The starting design is a helical minibinder of 65 residues, modelled against the RusA family crossover junction endodeoxyribonuclease of Faecalibaculum rodentium.

Target sequence: MKKTKSANGLIEFTIPGKPPRATGQMRKAVRTARGVRFYDPPHVAAARKTLLEGVKVHAPEAPLEGPVKLSCTWAFEAQRKKDCGTWKVTRPDTDNMQKLLKDVMTLAGFWKDDAQVAMETCRKVWTDEPGIAISVELLN

Starting binder sequence: MELTPRERSRRAFRRWLVRVLRSMVRRARADGLGSPADMERVGRRFYEMFEADPPGLLARVLASD

This is the structural model for those sequences.
Amino acid sequence: MKKTKSANGLIEFTIPGKPPRATGQMRKAVRTARGVRFYDPPHVAAARKTLLEGVKVHAPEAPLEGPVKLSCTWAFEAQRKKDCGTWKVTRPDTDNMQKLLKDVMTLAGFWKDDAQVAMETCRKVWTDEPGIAISVELLN
Amino acid sequence: MELTPRERSRRAFRRWLVRVLRSMVRRARADGLGSPADMERVGRRFYEMFEADPPGLLARVLASD
């Protein structure tokens, strides 16, 4: 008798703590002896590191194969109690947030290519319980 | 029985969702929005914001408060 297969295609987790506020700002160019090099500004590099550390412990043993639904809620710490449970309508922009997150999830081994993400949702909210809720589901 | 890392992550995910929903319910009540209709609106907003609705979560949160 085989174990159930229902959980194989669903990965749900949180990255606790305040979400990084870095945007997908253009990488800076610097001239070196070997030519032009690009690097992330310190805020973006710190955000990338935080996200990578938060997701890598949840990566599957082997990269997911097939189409993926990625659902995310970035819950930022509200500055005022009355803003808790409301939509955040300030930067960072959701497309920049998701680009960075998908880059680090690819590096962490969730999939071989983020082109596999065929369905994606991203929500940006204010909360007094900051964190990033992430759900990855195979669409097979 | 020992939980797998995947199962532990899903439990922590659900517990975090409970804390967020409980906070939203408390905030609505503090604003004078405690009717059954108000609670249904809180639940709908929670689902819209988190796209997650473990069975009976709102009912359990309301019963505990």
């Amino acid at each position: 008798m085989k174990k159930t297969k229902s959980a194989n295609g669903l990965i749900e987790f949180t990255i606790p703590g305040k979400p990084p506020r870095a945007t997908g700002q253009m990488r800076k160019a610097v001239r070196t002896a070997r030519g032009v090099r690009f690097y992330d500004p310190p805020h973006v590099a710190a955000a990338r590191k935080t996200l990578l550390e938060g997701v890598k412990v949840h990566a599957p043993e082997a990269p997911l194969e097939g189409p993926v639904k990625l659902s995310c809620t970035w819950a930022f710490e509200a500055q005022r109690k009355k803003d808790c449970g409301t939509w955040k309508v300030t930067r960072p922009d959701t497309d920049n947030m998701q680009k960075l997150l998908k880059d680090v999830m690819t590096l962490a081994g969730f999939w071989k290519d983020d082109a596999q993400v065929a369905m994606e949702t991203c929500r940006k909210v204010w909360t007094d319980e900051p964190g990033i809720a992430i759900s990855v589901e195979l669409l097979n | 029985m020992e939980l797998t890392p995947r199962e532990r992550s899903r439990r922590a995910f659900r517990r975090w969702l409970v804390r967020v929903l409980r906070s939203m319910v408390r905030r609505a009540r503090a604003d004078g929005l405690g009717s059954p209709a108000d609670m249904e609106r809180v639940g709908r907003r929670f689902y819209e914001m988190f796209e997650a609705d473990p069975p009976g979560l709102l009912a359990r949160v309301l019963a505990s408060d």

The binder lays its first two helices across the target's strands and neighbouring loops. On helix 1, Phe13 and Trp16 cover the surface around target Thr14 and Ala133, while Arg19 forms a salt bridge with target Glu129. On helix 2, Met49 nestles against target Trp87 and Val125, and Glu51 in the following loop pairs with target Lys69 and Arg123.

All structures and binding outcomes here are computer predictions, with nothing measured at the bench. Each step alters the best design so far, called the incumbent. Residues belong to the binder unless marked as the target's.

## Step 1

What does p.Phe13Asn + p.Arg27Pro + p.Arg45Gly do to the starting design?

Result: It is predicted to diminish binding greatly, and no reliable pose emerges. Phe13 had covered the target's strands, Arg27 had touched target Lys81, and Arg45 had hydrogen-bonded to the backbone of target Gly85. Proline and glycine may destabilize the helices, though their effects are not isolated.

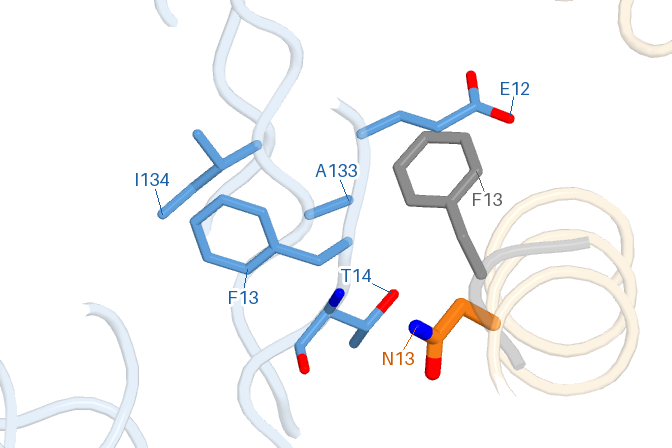
The site of p.Phe13Asn, with the old side chain gray, the new one orange, and target residues including Glu12, Phe13 and Thr14 blue. In every panel, a dashed line is a polar contact in that particular model; a bond that most other predictions lack is treated as absent in the text.

## Step 2

How does p.Ser9Arg + p.Trp16Met + p.Val20Arg, all on helix 1, fare?

Result: Predicted binding diminishes sharply, so the starting design stays. The variant cannot be placed with confidence. It gives up the ring that lay over target Thr14 and Ala75, and puts long cations where small residues met target His58 and Glu129. Any of these could spoil the fit.

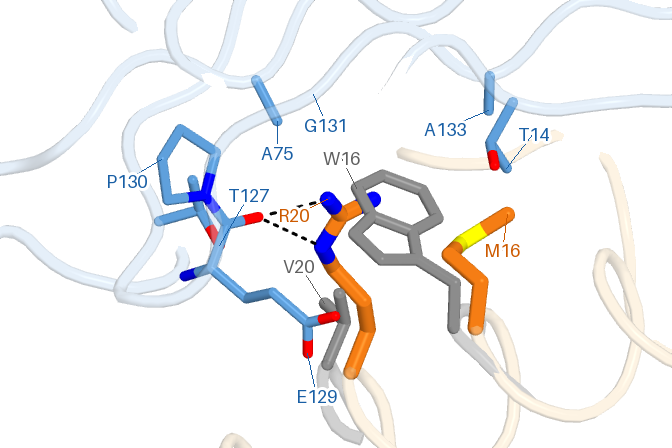
Substitutions p.Trp16Met + p.Val20Arg near target Thr14, Ala75 and Glu129.

## Step 3

What follows from p.Phe13Asn + p.Trp16Tyr + p.Met49Leu?

Result: This set is predicted to boost binding and becomes the incumbent. Asn13 keeps much of the old packing and adds a hydrogen bond to target Thr14. Tyr16 bonds to the backbone of target Gly131 as well as Glu129, while Leu49 has no stable partner for now.

The binder shifts, bringing Arg10 onto target Glu12 and Leu17 onto target Thr73, and releasing contacts at Val20, Ser23 and Arg27. Side chains that both pack and hydrogen-bond plausibly suit this partly polar surface. Asn13 also appears in step 1, so a poor combination need not condemn each member.

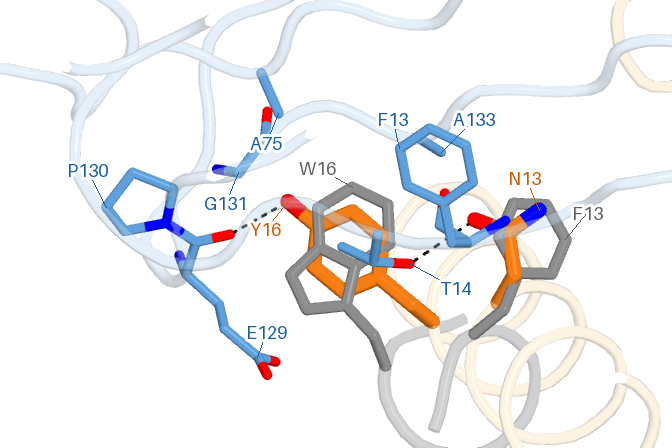
Substitutions p.Phe13Asn + p.Trp16Tyr with target Phe13, Thr14, Glu129 and Gly131.

## Step 4

How does the new incumbent respond to p.Tyr16Arg + p.Arg19Ile + p.Phe46His?

Result: Binding is predicted to diminish greatly, with no dependable pose. The substitutions remove the Tyr16 ring, the charge that paired Arg19 with target Glu129, and the helix 2 phenyl group resting on target Arg123. Their shares of the loss cannot be separated.

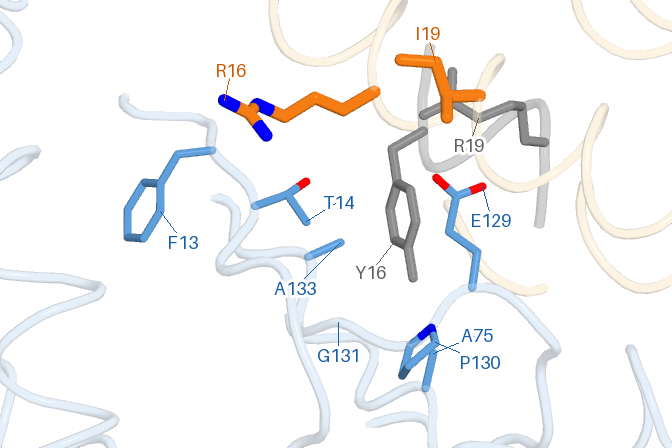
Substitutions p.Tyr16Arg + p.Arg19Ile beside target Thr14, Glu129 and Gly131.

## Step 5

What happens with p.Asn13Phe + p.Tyr16Trp + p.Arg44Ser?

Result: The combination diminishes predicted binding and is dropped. Phe13 and Trp16 resume their original contacts, without the hydrogen bonds to target Thr14 and Gly131, and the pose shifts so that Arg10 leaves target Glu12. Position 44 has no lasting contact in either form, which suggests that Asn13 and Tyr16 together contribute to the gain in step 3.

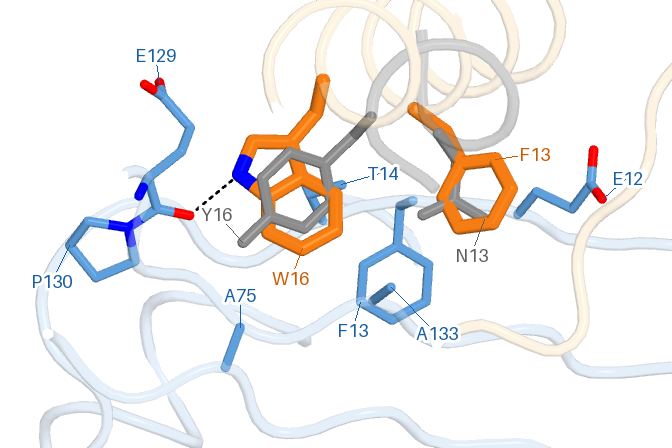
Substitutions p.Asn13Phe + p.Tyr16Trp among target Glu12, Thr14, Ala75 and Glu129.

## Step 6

What is the effect of p.Arg6Phe + p.Arg10Thr + p.Arg19Lys on helix 1?

Result: Modelled binding diminishes steeply. Phe6 still meets target Ile11, and Lys19 keeps the salt bridge to target Glu129. Thr10, however, only grazes target Glu12, and in the shifted pose Arg14 loses its salt bridge to that residue too. A loosened hold on this acidic strand residue is a likely contributor.

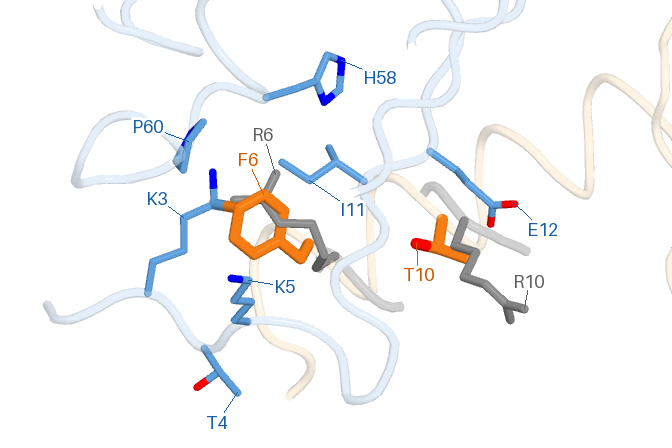
Substitutions p.Arg6Phe + p.Arg10Thr near target Ile11, Glu12 and Pro60.

## Step 7

Where does p.Arg6Ser + p.Glu48Ala lead?

Result: The pair is predicted to diminish binding. Ser6 no longer rests on target Ile11 and merely brushes residues near the target's N terminus. On helix 2, Ala48 cannot keep glutamate's salt bridge to target Arg123, and elsewhere Met24 parts from target Val125. Either shortened side chain could be responsible.

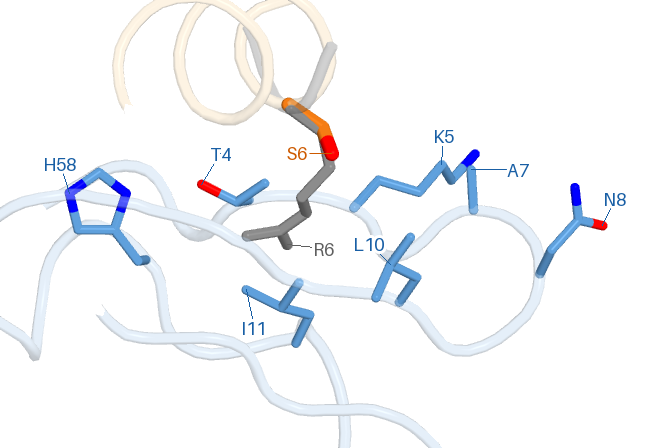
Substitution p.Arg6Ser with target Thr4, Lys5, Leu10 and Ile11.

## Step 8

How does p.Arg6Lys + p.Arg10Gly + p.Tyr16Arg compare with the incumbent?

Result: It greatly diminishes predicted binding and leaves the placement uncertain. These positions had held target Ile11, Glu12 and the patch around Gly131. Glycine may loosen helix 1, and flexible arginine is probably a poor stand-in for a flat ring, consistent with step 4.

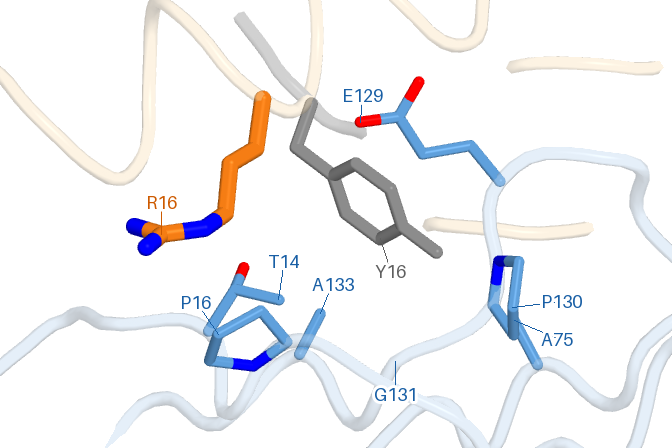
Substitution p.Tyr16Arg beside target Thr14, Glu129 and Ala133.

## Step 9

What comes of p.Ala12Glu + p.Asp65Glu?

Result: Binding gets a predicted boost, and both substitutions are carried forward. On helix 1, Ala12 had only brushed target Thr14, and Glu12 lightly touches target His58 as well. Position 65, at the binder's tail, stays unengaged.

The pose adjusts so that Ser9 packs against and hydrogen-bonds to target His58, and Arg6 bonds to the backbone of target Asn8. Some contact with target Glu12 and Ala133 is lost. The benefit may come from this repositioning, since the new side chains do little directly.

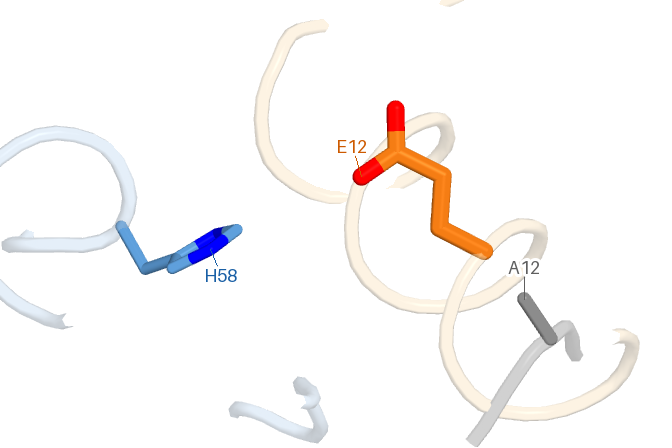
Substitution p.Ala12Glu near target His58.

## Step 10

What does p.Ser9Met + p.Glu48Arg do?

Result: Predicted binding is much diminished, and no convincing complex forms. Methionine lacks the hydroxyl with which Ser9 can bond to target His58. Arg48 reverses the charge at a position that lay against target Trp87 and bonded through its backbone to target Arg123, so repulsion from that arginine may add to the cost.

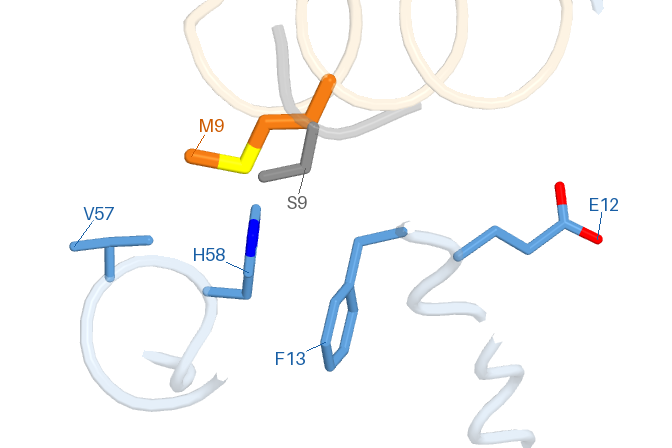
Substitution p.Ser9Met with target Phe13, Val57 and His58.

## Step 11

How does the design take p.Tyr16Arg + p.Glu48Asp?

Result: These substitutions are predicted to diminish binding severely, leaving no trustworthy pose. Asp48 keeps its charge but is shorter and less suited to a helix. Arg16 has now fared badly with three different sets of companions, which points to a need for the ring against target Thr14 and Pro130.

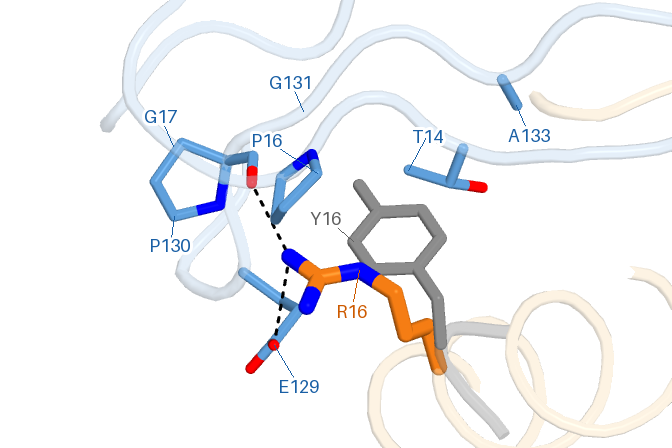
Substitution p.Tyr16Arg among target Thr14, Glu129, Pro130 and Gly131.

## Step 12

What is the outcome of p.Arg6Tyr + p.Asn13Tyr + p.Ser23Glu?

Result: Computed binding diminishes. Both tyrosines pack against the target, but the hydrogen bonds to target Asn8 and Thr14 disappear. Glu23 puts a negative charge beside target Asp128, where serine had offered a hydrogen bond. Aromatic bulk apparently does not make up for poorer polar matching.

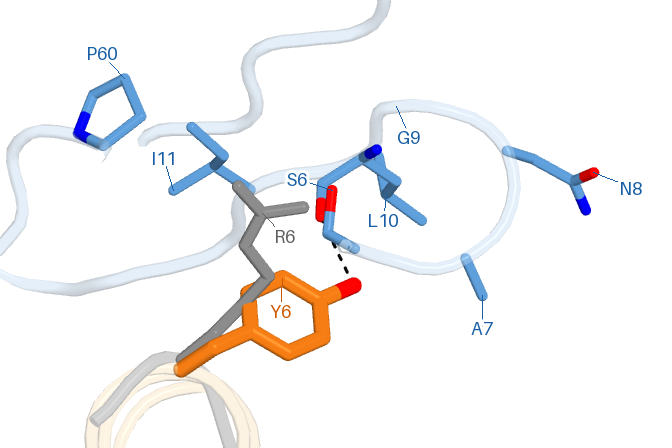
Substitution p.Arg6Tyr near target Ser6, Asn8 and Ile11.

## Step 13

Which way does p.Ser9Lys + p.Ser23Arg + p.Glu51Tyr move the prediction?

Result: It is predicted to diminish binding greatly. Lys9 retains the contacts with target His58, and Arg23 even gains a salt bridge to target Asp128. Yet Tyr51 lets go of target Arg123, and the shifted pose breaks Arg10's hydrogen bond and salt bridge to target Glu12. These losses at both ends of the interface seem to outweigh the new ion pair.

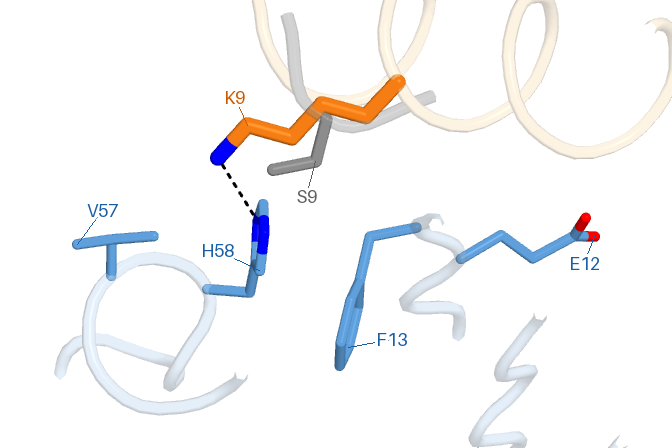
Substitution p.Ser9Lys beside target Glu12, Val57 and His58.

## Step 14

What happens when p.Arg19Asn + p.Arg45Thr shortens a side chain on each contacting helix?

Result: The expected effect is diminished binding, so the step 9 design remains the incumbent. Asn19 still touches target Glu129 but has no charge for a salt bridge. Thr45 scarcely reaches target Gly85 and loses the hydrogen bond to its backbone. Charge at one site and reach at the other may both matter.

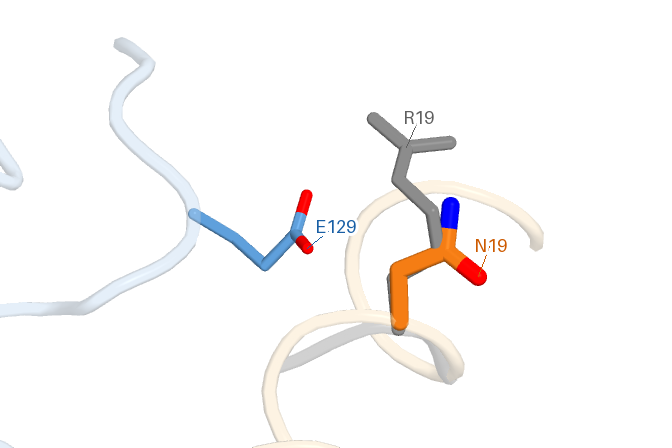
Substitution p.Arg19Asn next to target Glu129.

## Step 15

How does p.Gly34Ser + p.Pro55Ser + p.Arg60Glu, in a loop and helix 3, fare?

Result: The trio boosts predicted binding and joins the incumbent. None of these positions holds a steady contact with the target before or after. Elsewhere, Glu51 gains a hydrogen bond to target Thr121 and Glu48 leaves target Trp87. The contacts do not clearly explain the gain, which might involve the binder's own fold or charge.

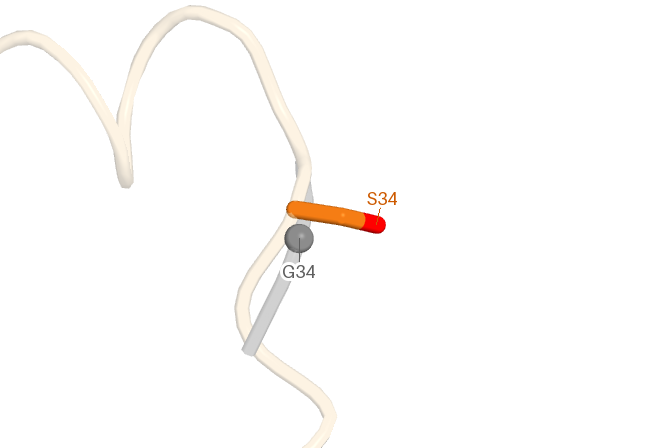
Substitution p.Gly34Ser, with no target residue near enough to show.

## Step 16

What follows when p.Tyr16Trp + p.Leu49Met restores two starting residues?

Result: The reversion is predicted to diminish binding. By now Leu49 sits against target Gly85, Trp87 and Val125, and methionine keeps these while adding target Thr86. Trp16 trades packing on target Glu129 and Pro130 for Ala75 and Ala133. Ser9, Arg27 and Phe50 each lose some contact, hinting that the original pair seats the rest of the binder less well.

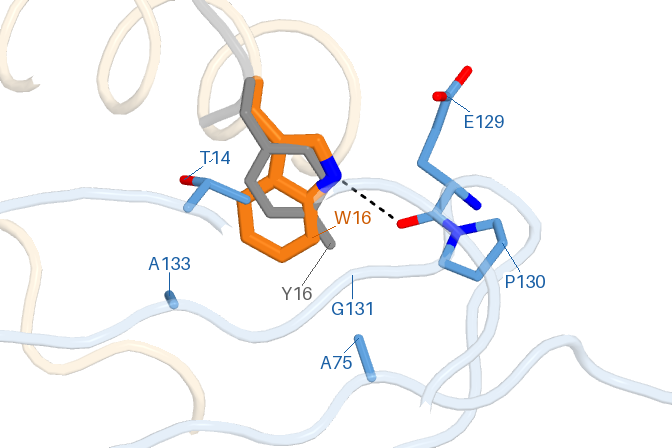
Substitution p.Tyr16Trp with target Thr14, Ala75, Pro130 and Ala133.

## Step 17

What does p.Arg45Gln + p.Glu48Ala do on helix 2?

Result: Predicted binding is essentially unchanged, and the incumbent stays. Gln45 preserves the hydrogen bond to the backbone of target Gly85. Position 48 bonds to target Arg123 through its own backbone, which alanine can also do. In the earlier pose of step 7, the same substitution cost a salt bridge, so its effect may depend on context.

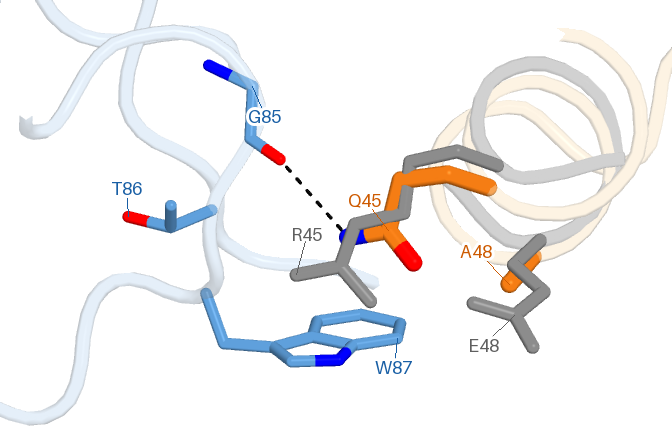
Substitutions p.Arg45Gln + p.Glu48Ala near target Gly85, Thr86 and Trp87.

## Step 18

How does the incumbent respond to p.Arg19Tyr + p.Arg45Lys + p.Leu49Ile?

Result: Modelled binding diminishes drastically, without a credible pose. Tyr19 cannot form the salt bridge to target Glu129. Isoleucine branches closer to the backbone than leucine and may fit poorly by target Trp87 and Val125. Whether Lys45 could still bond to target Gly85 is unresolved.

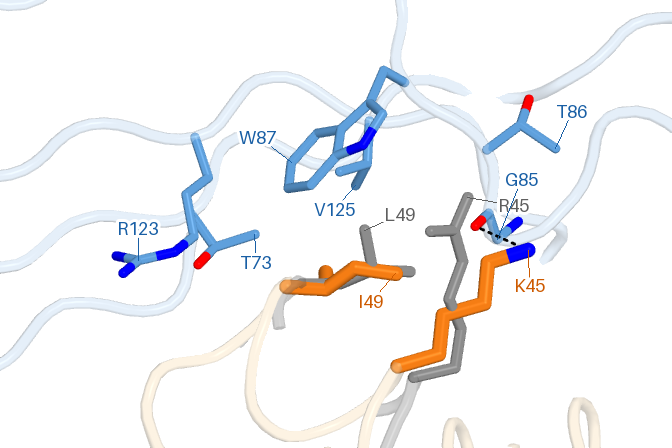
Substitutions p.Arg45Lys + p.Leu49Ile among target Thr73, Gly85, Trp87 and Val125.

## Step 19

What is the effect of p.Ser9Asp + p.Val20Asp + p.Glu48Gly?

Result: Together they are predicted to diminish binding greatly, and the binder's position is uncertain. Asp9 replaces the partner of target His58, Asp20 may be repelled by nearby target Glu129, and Gly48 may loosen the backbone that bonded to target Arg123.

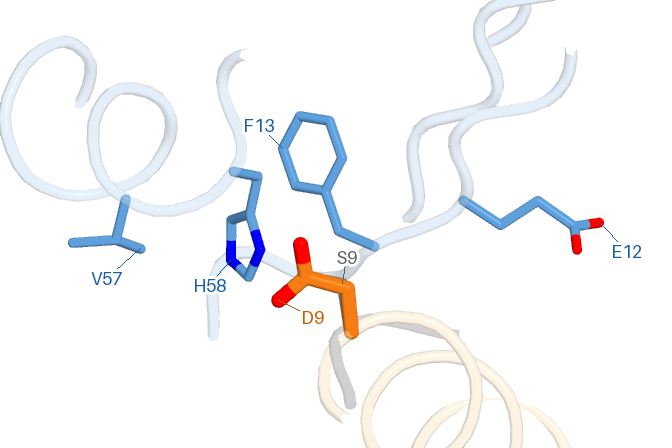
Substitution p.Ser9Asp, overlaid on the earlier design's pose, near target Glu12, Val57 and His58.

## What the predictions favor

The best design is the incumbent from step 15, predicted to bind far better than the start and modelled with a confident interface. It carries p.Ala12Glu + p.Phe13Asn + p.Trp16Tyr + p.Gly34Ser + p.Met49Leu + p.Pro55Ser + p.Arg60Glu + p.Asp65Glu.

Final binder sequence: MELTPRERSRRENRRYLVRVLRSMVRRARADGLSSPADMERVGRRFYELFEADPSGLLAEVLASE

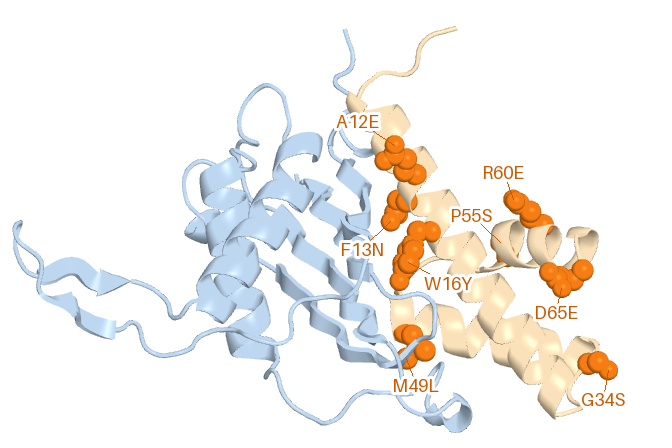
The final complex, with the target pale blue, the binder pale orange, and side chains that differ from the start as orange spheres.

Because substitutions always come in groups, preferences at single positions are inferences. At the centre of helix 1, the predictions favor packing combined with hydrogen bonding: Asn13 against target Thr14, and Tyr16 along target Glu129 to Gly131. Around them, they favor long, positive side chains, with Arg6 on target Asn8 and Ile11, Arg10 at target Glu12 and Arg19 at target Glu129. Small hydroxyl residues suit positions 9 and 23, facing target His58 and Asp128.

On helix 2, the favored pattern is a long hydrogen-bond donor at position 45, arginine or glutamine, and hydrophobic Leu49 and Phe50 around target Val125. Acidic Glu51 follows, pairing with target Lys69 and Arg123. Position 48 appears to tolerate alanine in the final pose.

The predictions argue against arginine at position 16, acidic side chains beside target Asp128 and Glu129, glycine or proline within the contacting helices, and aromatic bulk gained at the expense of a hydrogen bond or salt bridge.